Biochemist: These are the two sequences, each numbered sequentially along its chain.
Target, a fibronectin type-III domain-containing protein from Phaeodactylum tricornutum: MSVPKAPTLNFIEASETTIVVEFDPSSDAGVSYILQWKDHSQPWSAASTKTIRASSGKTKAEAEPLEPGTTYCVRLMVRDASGQDGEPSPQLVLDTEQVGCTPKADKACCILL
Starting binder, a nanobody: QVKLEESGGGLVQAGRSLRLSCAASEHTFRRHYSGWFRQAPGKERESVAVINDWRDRTSYADSVKGRFTISRDNAKKTLYLQMNSLKPEDTAVYYCAAEVGTPFYLDSWGQGTQVTVSS

Co-folded model of the target and the binder:
């Protein structure tokens, strides 16, 4: 059986130093989920990783520690029980907050219009 | 549905410049991410430059900093990539991408334009 398709990540929130995402784990037994993130300027070979233990439902994962005001790319991989990696999820591209910003209801902090 | 069309690719000698354009069919990308990506044969598609209109910021891959400039003309619904001092390592298919619907996803992509840099 081929490695299950990586679930799509949904954005939850970002702070100055963290990005929180969530996903729906697959029903396949024995799989592991690997959260990968990188500074946009760096190649994926330099990405940070974290193994995520899925719960029985929507699973949150956090990329940390991050630099404030920095553009990050975040994606998810699935690793099967034999240790083989599947294709990564589509990546998210987003910025951490800048230090000292106060969020507004429907807008990101510290923008000029 | 938003359509993105890249233009400006071609064959050039190392050390020369190209300007890529990406025309969007329907709207401005105010407060949204857009960018340029490239893929060389046998390699992962990699980001080259991203513009975040929300924070009035740009970000570049280290390999292109100082040589490439991303810009946007919202009135023309066009994204640009000025590529100076081209190297053979810049040879790739270049894709324009934009965040259109789903937040933080670059969910609209062009068909790509080939850039080939000869030594």
């Amino acid at each position: 059986m081929s490695v299950p398709k990586a679930p799509t990540l949904n954005f939850i929130e970002a702070s100055e130093t963290t990005i929180v995402v969530e996903f729906d784990p697959s029903s396949d037994a024995g799989v592991s989920y690997i959260l990968q993130w990188k500074d946009h300027s760096q190649p994926w070979s330099a990405a940070s990783t974290k193994t995520i233990r899925a719960s029985s439902g929507k699973t949150k994962a956090e990329a940390e520690p991050l630099e404030p005001g920095t553009t990050y790319c975040v994606r998810l991989m699935v690793r099967d029980a034999s240790g083989q990696d599947g294709e990564p999820s589509p990546q998210l591209v987003l910025d951490t907050e800048q230090v000292g910003c106060t969020p507004k209801a429907d807008k990101a902090c510290c923008i000029l219009l | 549905q938003v359509k993105l069309e890249e233009s400006g690719g071609g064959l050039v000698q190392a050390g020369r410049s190209l300007r890529l354009s990406c025309a969007a069919s329907e709207h401005t990308f105010r407060r949204h991410y857009s960018g340029w990506f490239r893929q060389a044969p046998g390699k992962e598609r990699e980001s080259v430059a991203v513009i975040n209109d929300w924070r009035d910021r740009t970000s570049y891959a280290d390999s292109v900093k100082g040589r490439f400039t991303i810009s946007r003309d919202n009135a023309k619904k066009t994204l640009y990539l000025q590529m100076n001092s081209l190297k053979p390592e810049d040879t790739a298919v270049y894709y324009c991408a934009a965040e259109v619907g789903t937040p933080f996803y670059l969910d609209s992509w062009g068909q790509g334009t080939q850039v080939t840099v000869s030594s």
What does the binding site look like?

Structural biologist: The target offers an apolar strip, F11 and L92 to L94, beside the acids D95 and E97. Further along lies a polar patch around H40, S41 and Q42, with W44 and R75 close by. The binder covers this with its three CDR loops and some framework residues. Nobody has made or tested any of these binders; the structures and the effects on binding are all computed.

Biochemist: The first step makes four swaps: R31→I in CDR1, R55→V in CDR2, and Y105→H and L106→K in CDR3. R31 has no steady contact. R55 forms a salt bridge with the target's D95, Y105 lies against T8, P90, Q91 and L92, and L106 rests on V93. Is this variant predicted to bind better or worse than the working design?

Structural biologist: Far worse, by prediction, so the working design stays as it is. The model gives no trustworthy placement, so no new contacts can be read. Valine cannot pair with D95's charge, and lysine puts a charge beside apolar V93; either may contribute, but the four swaps can't be separated.

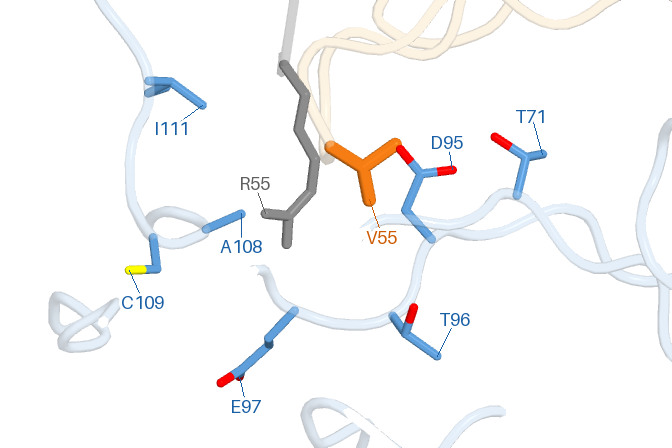
Close-up of R55→V laid onto the earlier design's pose, with the old side chain gray, the new one orange and the target's residues, including D95 and E97, blue. Here and below, any dashes link polar atoms that lie close in one sampled model; some don't hold up in repeat predictions, and the text doesn't count them.

Biochemist: Next come V50→Q, W54→M and R57→L in CDR2, with F104→L in CDR3. V50 touches the target's H40, and W54 touches K107 and A108. R57 bonds to G69's backbone and pairs with D95, while F104 packs against F11 and L94. Is predicted binding diminished?

Structural biologist: Yes, severely, and the working design is kept. Again the predicted pose is too uncertain to interpret. Leucine at 57 has no charge to offer D95, which may be part of the trouble, though no single swap can be blamed.

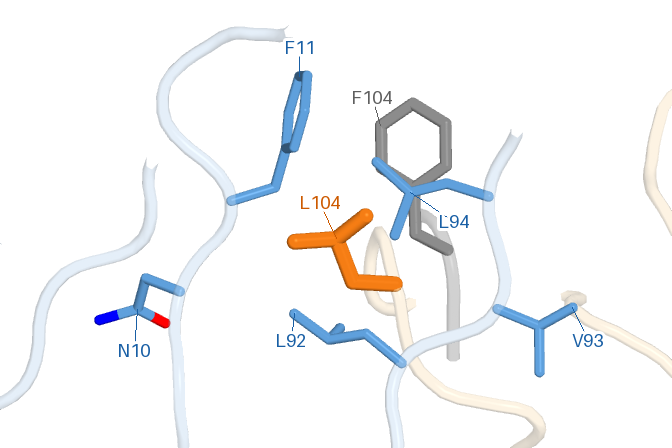
Close-up of F104→L laid onto the earlier design's pose, near the target's F11, V93 and L94.

Biochemist: Now a single swap, Y33→L in CDR1. Y33 packs on the target's V93, L94 and D95, and hydrogen-bonds to D95, including its backbone. Is that a predicted gain or a loss?

Structural biologist: A gain, so L33 enters the working design. L33 packs on L94 and D95 without the hydrogen bonds. F104 now also reaches D95, while D62 loses a backbone hydrogen bond with S41. Presumably a fully apolar side chain suits L94 well enough to outweigh the lost polar contacts.

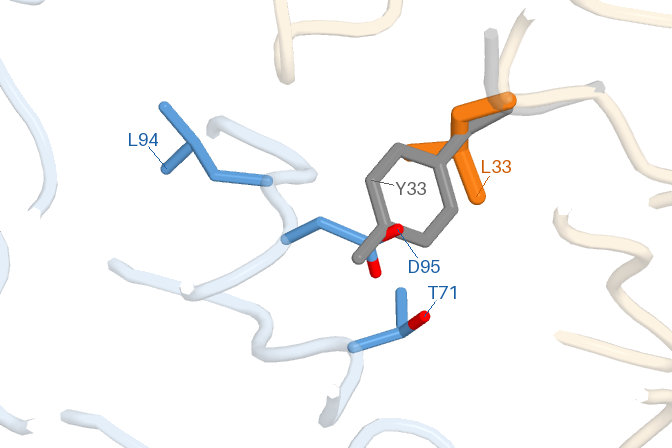
Close-up of Y33→L, with the old binder laid onto the new pose, near the target's T71, L94 and D95.

Biochemist: Another single swap: S59→A in CDR2. S59 hydrogen-bonds to the target's H40 and packs on it. How does the change affect predicted recognition?

Structural biologist: Recognition suffers badly in the prediction, and S59 stays. The variant has no reliable pose. Alanine is nearly as small but cannot make a side-chain hydrogen bond, so the lost bond to H40 is the likely reason.

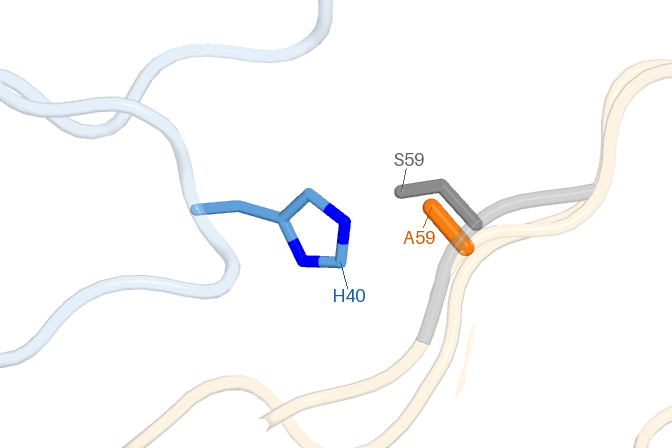
Close-up of S59→A beside the target's H40.

Biochemist: This step pairs R30→S in CDR1 with F104→R in CDR3. R30 has no steady contact. F104 packs on the target's D95 and E97, and its backbone bonds to D95's. Does the pair make a better or a worse binder?

Structural biologist: A better one, as modelled, and both swaps are carried forward. R104 keeps those contacts and adds a salt bridge with E97; S30 still touches nothing. The new charge pairing probably helps, though the swaps were not tried apart.

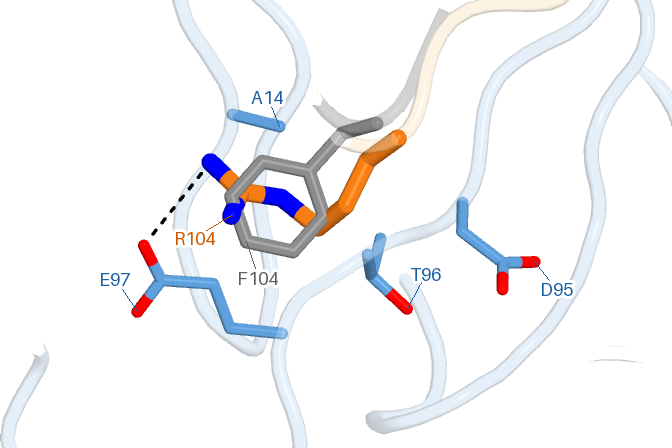
Close-up of F104→R near the target's A14, D95, T96 and E97.

Biochemist: Two CDR2 swaps follow, N52→Y and R57→L. N52 only grazes the target's G69 and D95; R57 bonds to G69's backbone and pairs with D95. Better or worse than the working design?

Structural biologist: Far worse, the model predicts, so neither is adopted. Y52 does gain hydrogen bonds to T71, side chain and backbone, but L57 has no steady contact. Losing the charge pairing with D95 may cost more than Y52 brings.

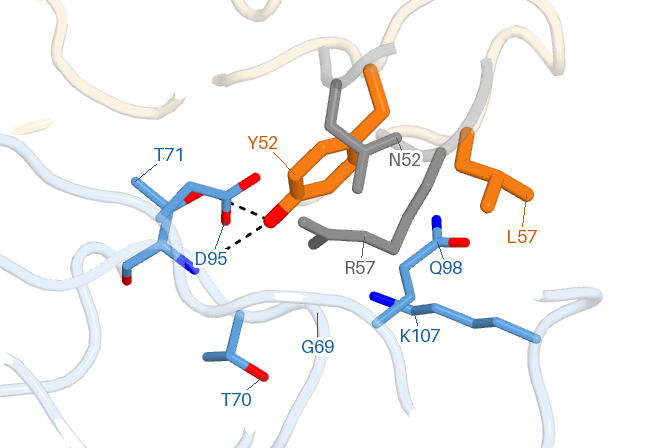
Close-up of N52→Y and R57→L near the target's G69, T71 and D95.

Biochemist: Four swaps now: R31→N and L33→T in CDR1, R57→T in CDR2, and R104→F in CDR3. R31 is free of the target, L33 packs on L94 and D95, R57 holds G69 and D95, and R104 holds D95 and E97. Is predicted binding diminished?

Structural biologist: No, it comes out about the same, and the working design is unchanged. The binder shifts its pose. T33 hydrogen-bonds to D95, F104 spreads over F11, A14 and the D95 to E97 stretch, and T57 contacts nothing steadily. The broad aromatic contact may offset the lost charge pairings.

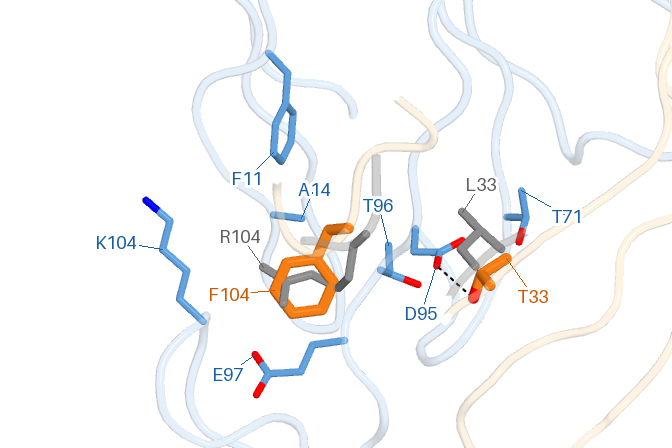
Close-up of R104→F and L33→T near the target's F11, D95 and E97.

Biochemist: Then L33→I in CDR1 with L106→R in CDR3. L33 packs on the target's L94 and D95; L106 packs on V93 and shares a backbone hydrogen bond with it. Predicted gain or loss?

Structural biologist: A heavy loss, and both leucines remain. No dependable pose emerges. Isoleucine is a mild change, so the charge placed against apolar V93 is the likelier problem, but the pair leaves that unproven.

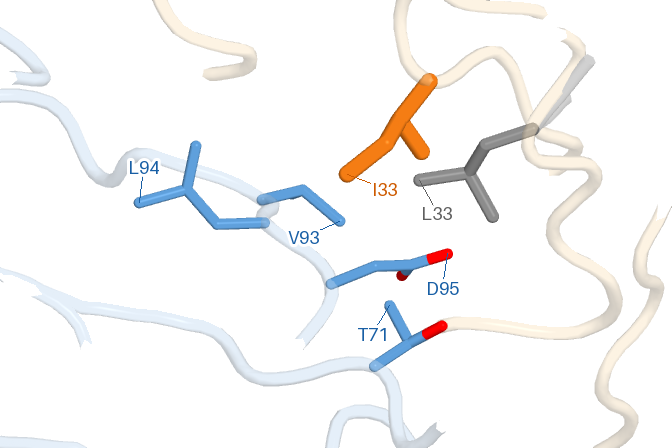
Close-up of L33→I near the target's T71, V93, L94 and D95.

Biochemist: Consider S59→L in CDR2 together with T102→V in CDR3. S59 still bonds to the target's H40, and T102 packs on F11. What happens to predicted recognition?

Structural biologist: It drops sharply, so the working design stands. The model cannot place this variant with confidence either. Leucine is bulkier than serine and can't hydrogen-bond to H40 through its side chain, which fits the earlier result with alanine; the share due to V102 is unknown.

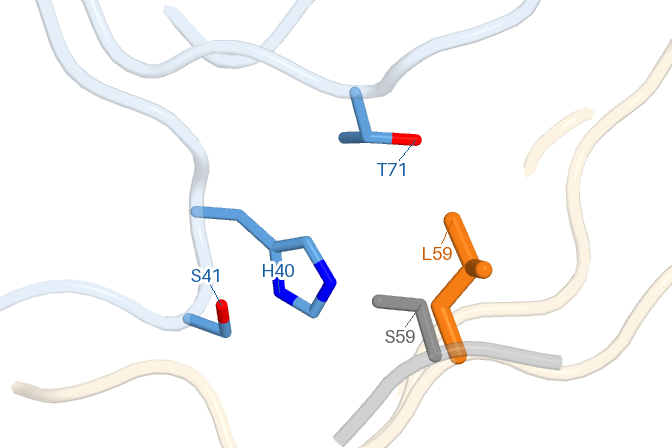
Close-up of S59→L near the target's H40, S41 and T71.

Biochemist: Two neighbours in CDR1 change next, R31→N and H32→G. Neither old residue has a steady contact with the target. A better or a worse binder?

Structural biologist: Better, according to the prediction, and both swaps join the working design. N31 merely brushes the target's K107, and G32 touches nothing. The contacts don't explain the gain, and the two swaps can't be told apart.

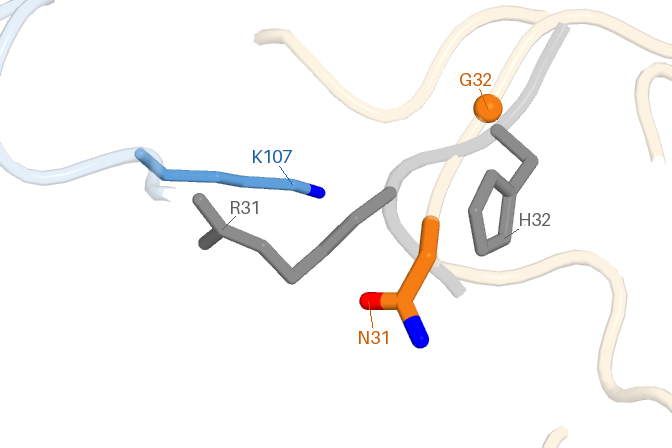
Close-up of R31→N and H32→G near the target's K107.

Biochemist: Here R57→E in CDR2 goes with R104→G in CDR3. R57 holds the target's G69 and D95. R104 pairs with E97, packs on D95 and E97, and bonds to A14's backbone. Would this variant bind better or worse?

Structural biologist: Worse, in the model's estimate, so both arginines stay. E57 just skims G69, and G104 keeps only its backbone bond with D95. R55 picks up contacts with G69 and D95, but apparently not enough to replace two arginines facing an acidic patch.

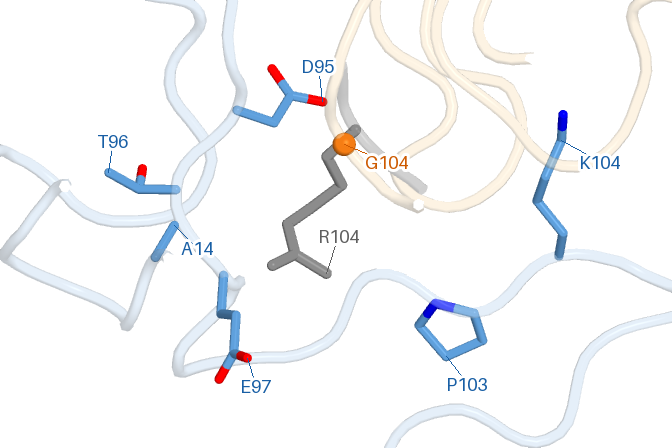
Close-up of R104→G near the target's A14, D95 and E97.

Biochemist: Two more CDR3 swaps: G101→P and T102→G. G101 contacts nothing, and T102 packs on the target's F11. Is predicted binding diminished?

Structural biologist: No, it is essentially undiminished, and neither swap is taken up. Both new residues are free of the target. R104 moves onto F11 but loses its contacts with D95, and L33 gains V93. R104's contact with F11 may stand in for T102's.

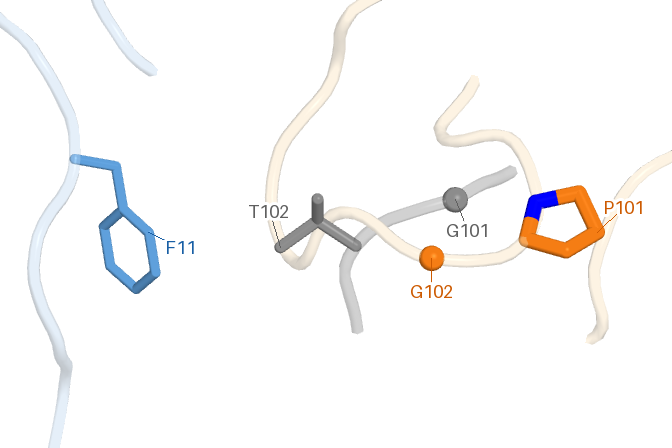
Close-up of T102→G and G101→P near the target's F11.

Biochemist: S34→A in CDR1 is combined with W54→R in CDR2. S34 has no steady contact, while W54 now packs on the target's Q98 and C110 and hydrogen-bonds to Q98. Gain or loss?

Structural biologist: Neither, by prediction, and the working design carries on unchanged. R54 hardly reaches D106, A34 touches nothing, and R55 gains a bond to T96's backbone. W54's contacts therefore seem dispensable, perhaps because R55 compensates.

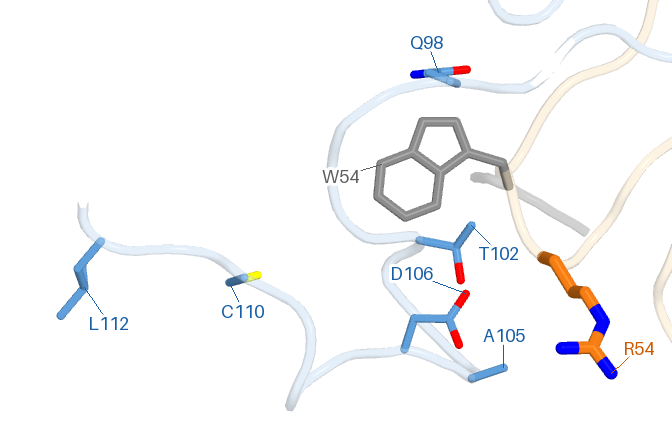
Close-up of W54→R near the target's Q98, D106 and C110.

Biochemist: W54→R returns, this time with T28→V in CDR1 and E99→T and D107→S in CDR3. W54 touches the target's Q98 and C110; the other three have no steady contact. How does predicted recognition respond?

Structural biologist: It improves, and all four swaps are carried forward. None of the new residues touches the target steadily. Elsewhere L33 gains V93, E44 gains W44 and R55 bonds to T96's backbone, while R104 loses D95. Removing two acids from a binder that faces D95 and E97 may ease repulsion, but the four swaps share the credit.

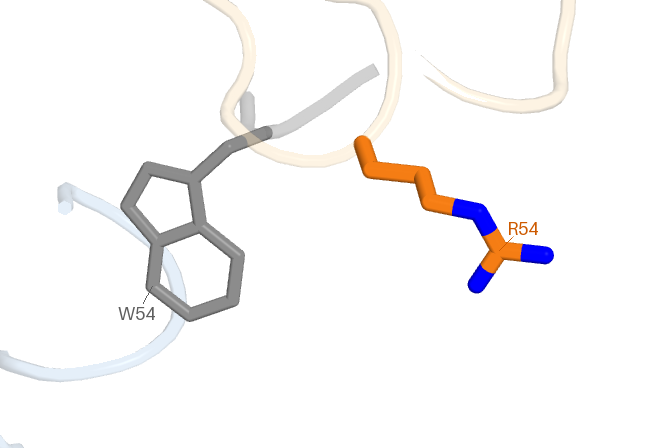
Close-up of W54→R, with the old binder laid onto the new pose; no target residue is close enough to be drawn.

Biochemist: Next, L33→D in CDR1 and R57→H in CDR2. L33 now packs on the target's T71, V93, L94 and D95, and R57 bonds to T71 and pairs with D95. A better or a worse binder?

Structural biologist: A far worse one, as computed, so L33 and R57 stay. D33 sits near D95 with the same negative charge, and H57 finds no steady contact. R55 also loses E97 and T96. Repulsion between acids is a plausible cause, although both positions changed.

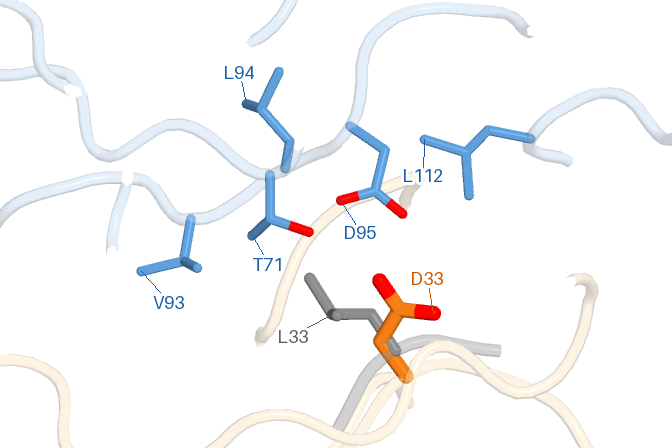
Close-up of L33→D near the target's T71, V93, L94 and D95.

Biochemist: S34→A in CDR1 is tried again, now with D53→L in CDR2. Neither old residue touches the target. Better or worse than the working design?

Structural biologist: About the same, the prediction says, and neither swap is kept. The new residues make no steady contact. L33 loses T71 and D95, and R55 loses its bond to T96's backbone; the contacts don't show why binding holds up regardless.

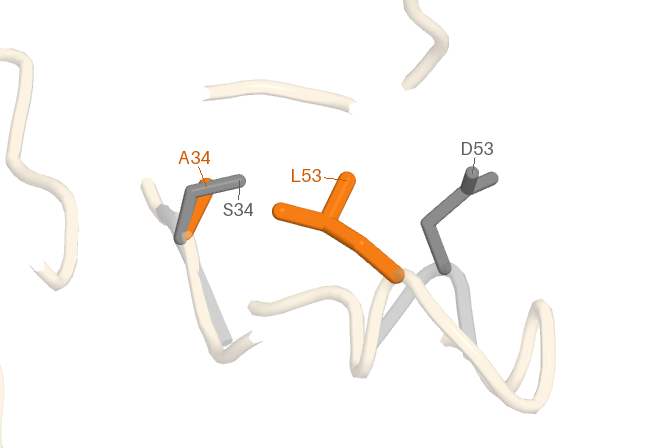
Close-up of S34→A and D53→L; no target residue is close enough to be drawn.

Biochemist: Four positions change together: L33→R in CDR1, V50→L and S59→G in CDR2, and Y105→G in CDR3. L33 covers the target's T71 and V93 to D95, V50 packs on H40 and T71, S59 bonds to H40, and Y105 packs on F11 and L92. Is predicted binding diminished?

Structural biologist: Yes, drastically, and the working design is retained. R33 gains a salt bridge with D95 and a bond to T71, but L50 keeps only H40, while G59 and G105 have little contact left. F37, S47 and N52 lose contacts too. One new charge pair probably can't repay so much lost packing and hydrogen bonding.

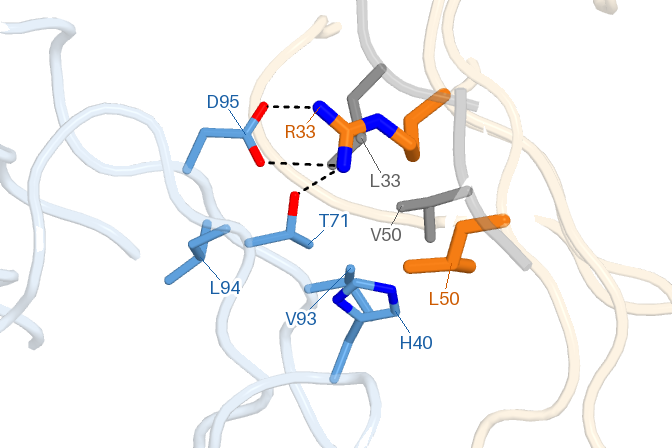
Close-up of L33→R and V50→L near the target's H40, T71, V93 and D95.

Biochemist: This step has N52→D and R55→W in CDR2, with R104→N and Y105→W in CDR3. N52 bonds to the target's D95, R55 pairs with E97 and bonds to T96's backbone, R104 pairs with E97, and Y105 packs on F11 and L92. Gain or loss?

Structural biologist: A loss, by prediction, so none of the four is adopted. D52 sits close to D95 with like charge, W55 keeps only Q98, N104 hydrogen-bonds to D95 and E97, and W105 packs on F11 and L94. Giving up both salt bridges with E97 likely hurts, though the swaps can't be separated.

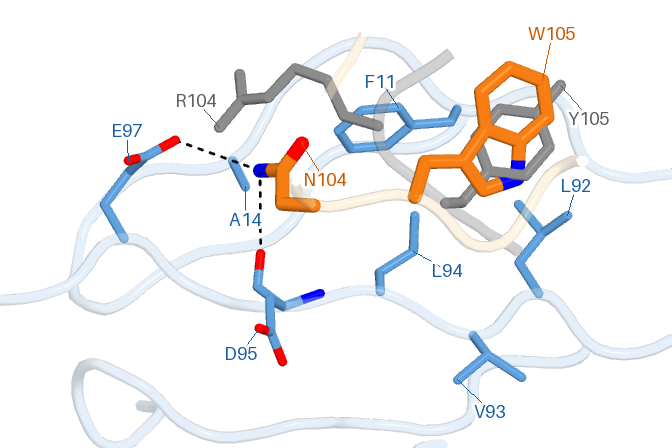
Close-up of R104→N and Y105→W near the target's F11, L94, D95 and E97.

Biochemist: Which design is the overall best?

Structural biologist: The one that took in V28, R54, T99 and S107, on top of L33, S30, R104, N31 and G32. It is predicted to bind far better than the starting design.
Best design: QVKLEESGGGLVQAGRSLRLSCAASEHVFSNGLSGWFRQAPGKERESVAVINDRRDRTSYADSVKGRFTISRDNAKKTLYLQMNSLKPEDTAVYYCAATVGTPRYLSSWGQGTQVTVSS

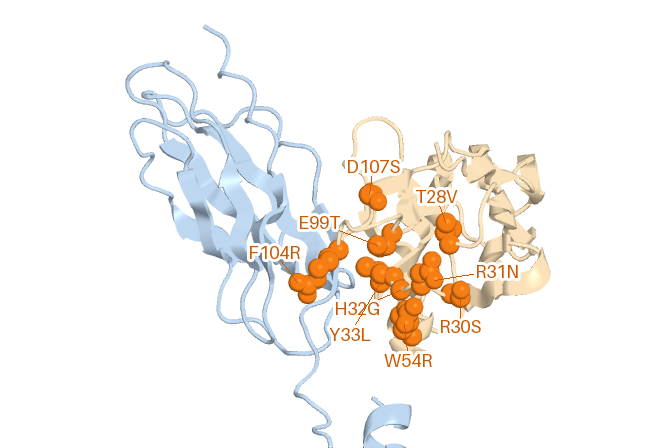
The whole complex, with the target pale blue, the binder pale orange and the side chains that differ from the start shown as orange spheres.

Biochemist: What does this target want from a binder?

Structural biologist: The predictions favor an apolar side chain at 33, against V93 and L94. Leucine beats tyrosine there in a swap made alone, and aspartate appears only in a heavily losing pair. They also favor serine at 59, bonded to H40: alanine alone is costly, and the leucine and glycine variants fail in combinations.

Positive charge suits 55, 57 and 104, facing D95 and E97. That preference is softer, since one combination with threonine at 57 and phenylalanine at 104 holds level. Leucine at 106, tyrosine at 105, valine at 50 and asparagine at 52 are best kept, because every replacement tried there sits in a losing combination, though none was tested alone. Position 54 is tolerant: arginine serves without W54's contacts.

What to avoid is new acid near D95, as at 33, 52 or 57, and charge at 106 against V93. The framework contacts of E44, S47 and D62 were never varied, so their worth remains open.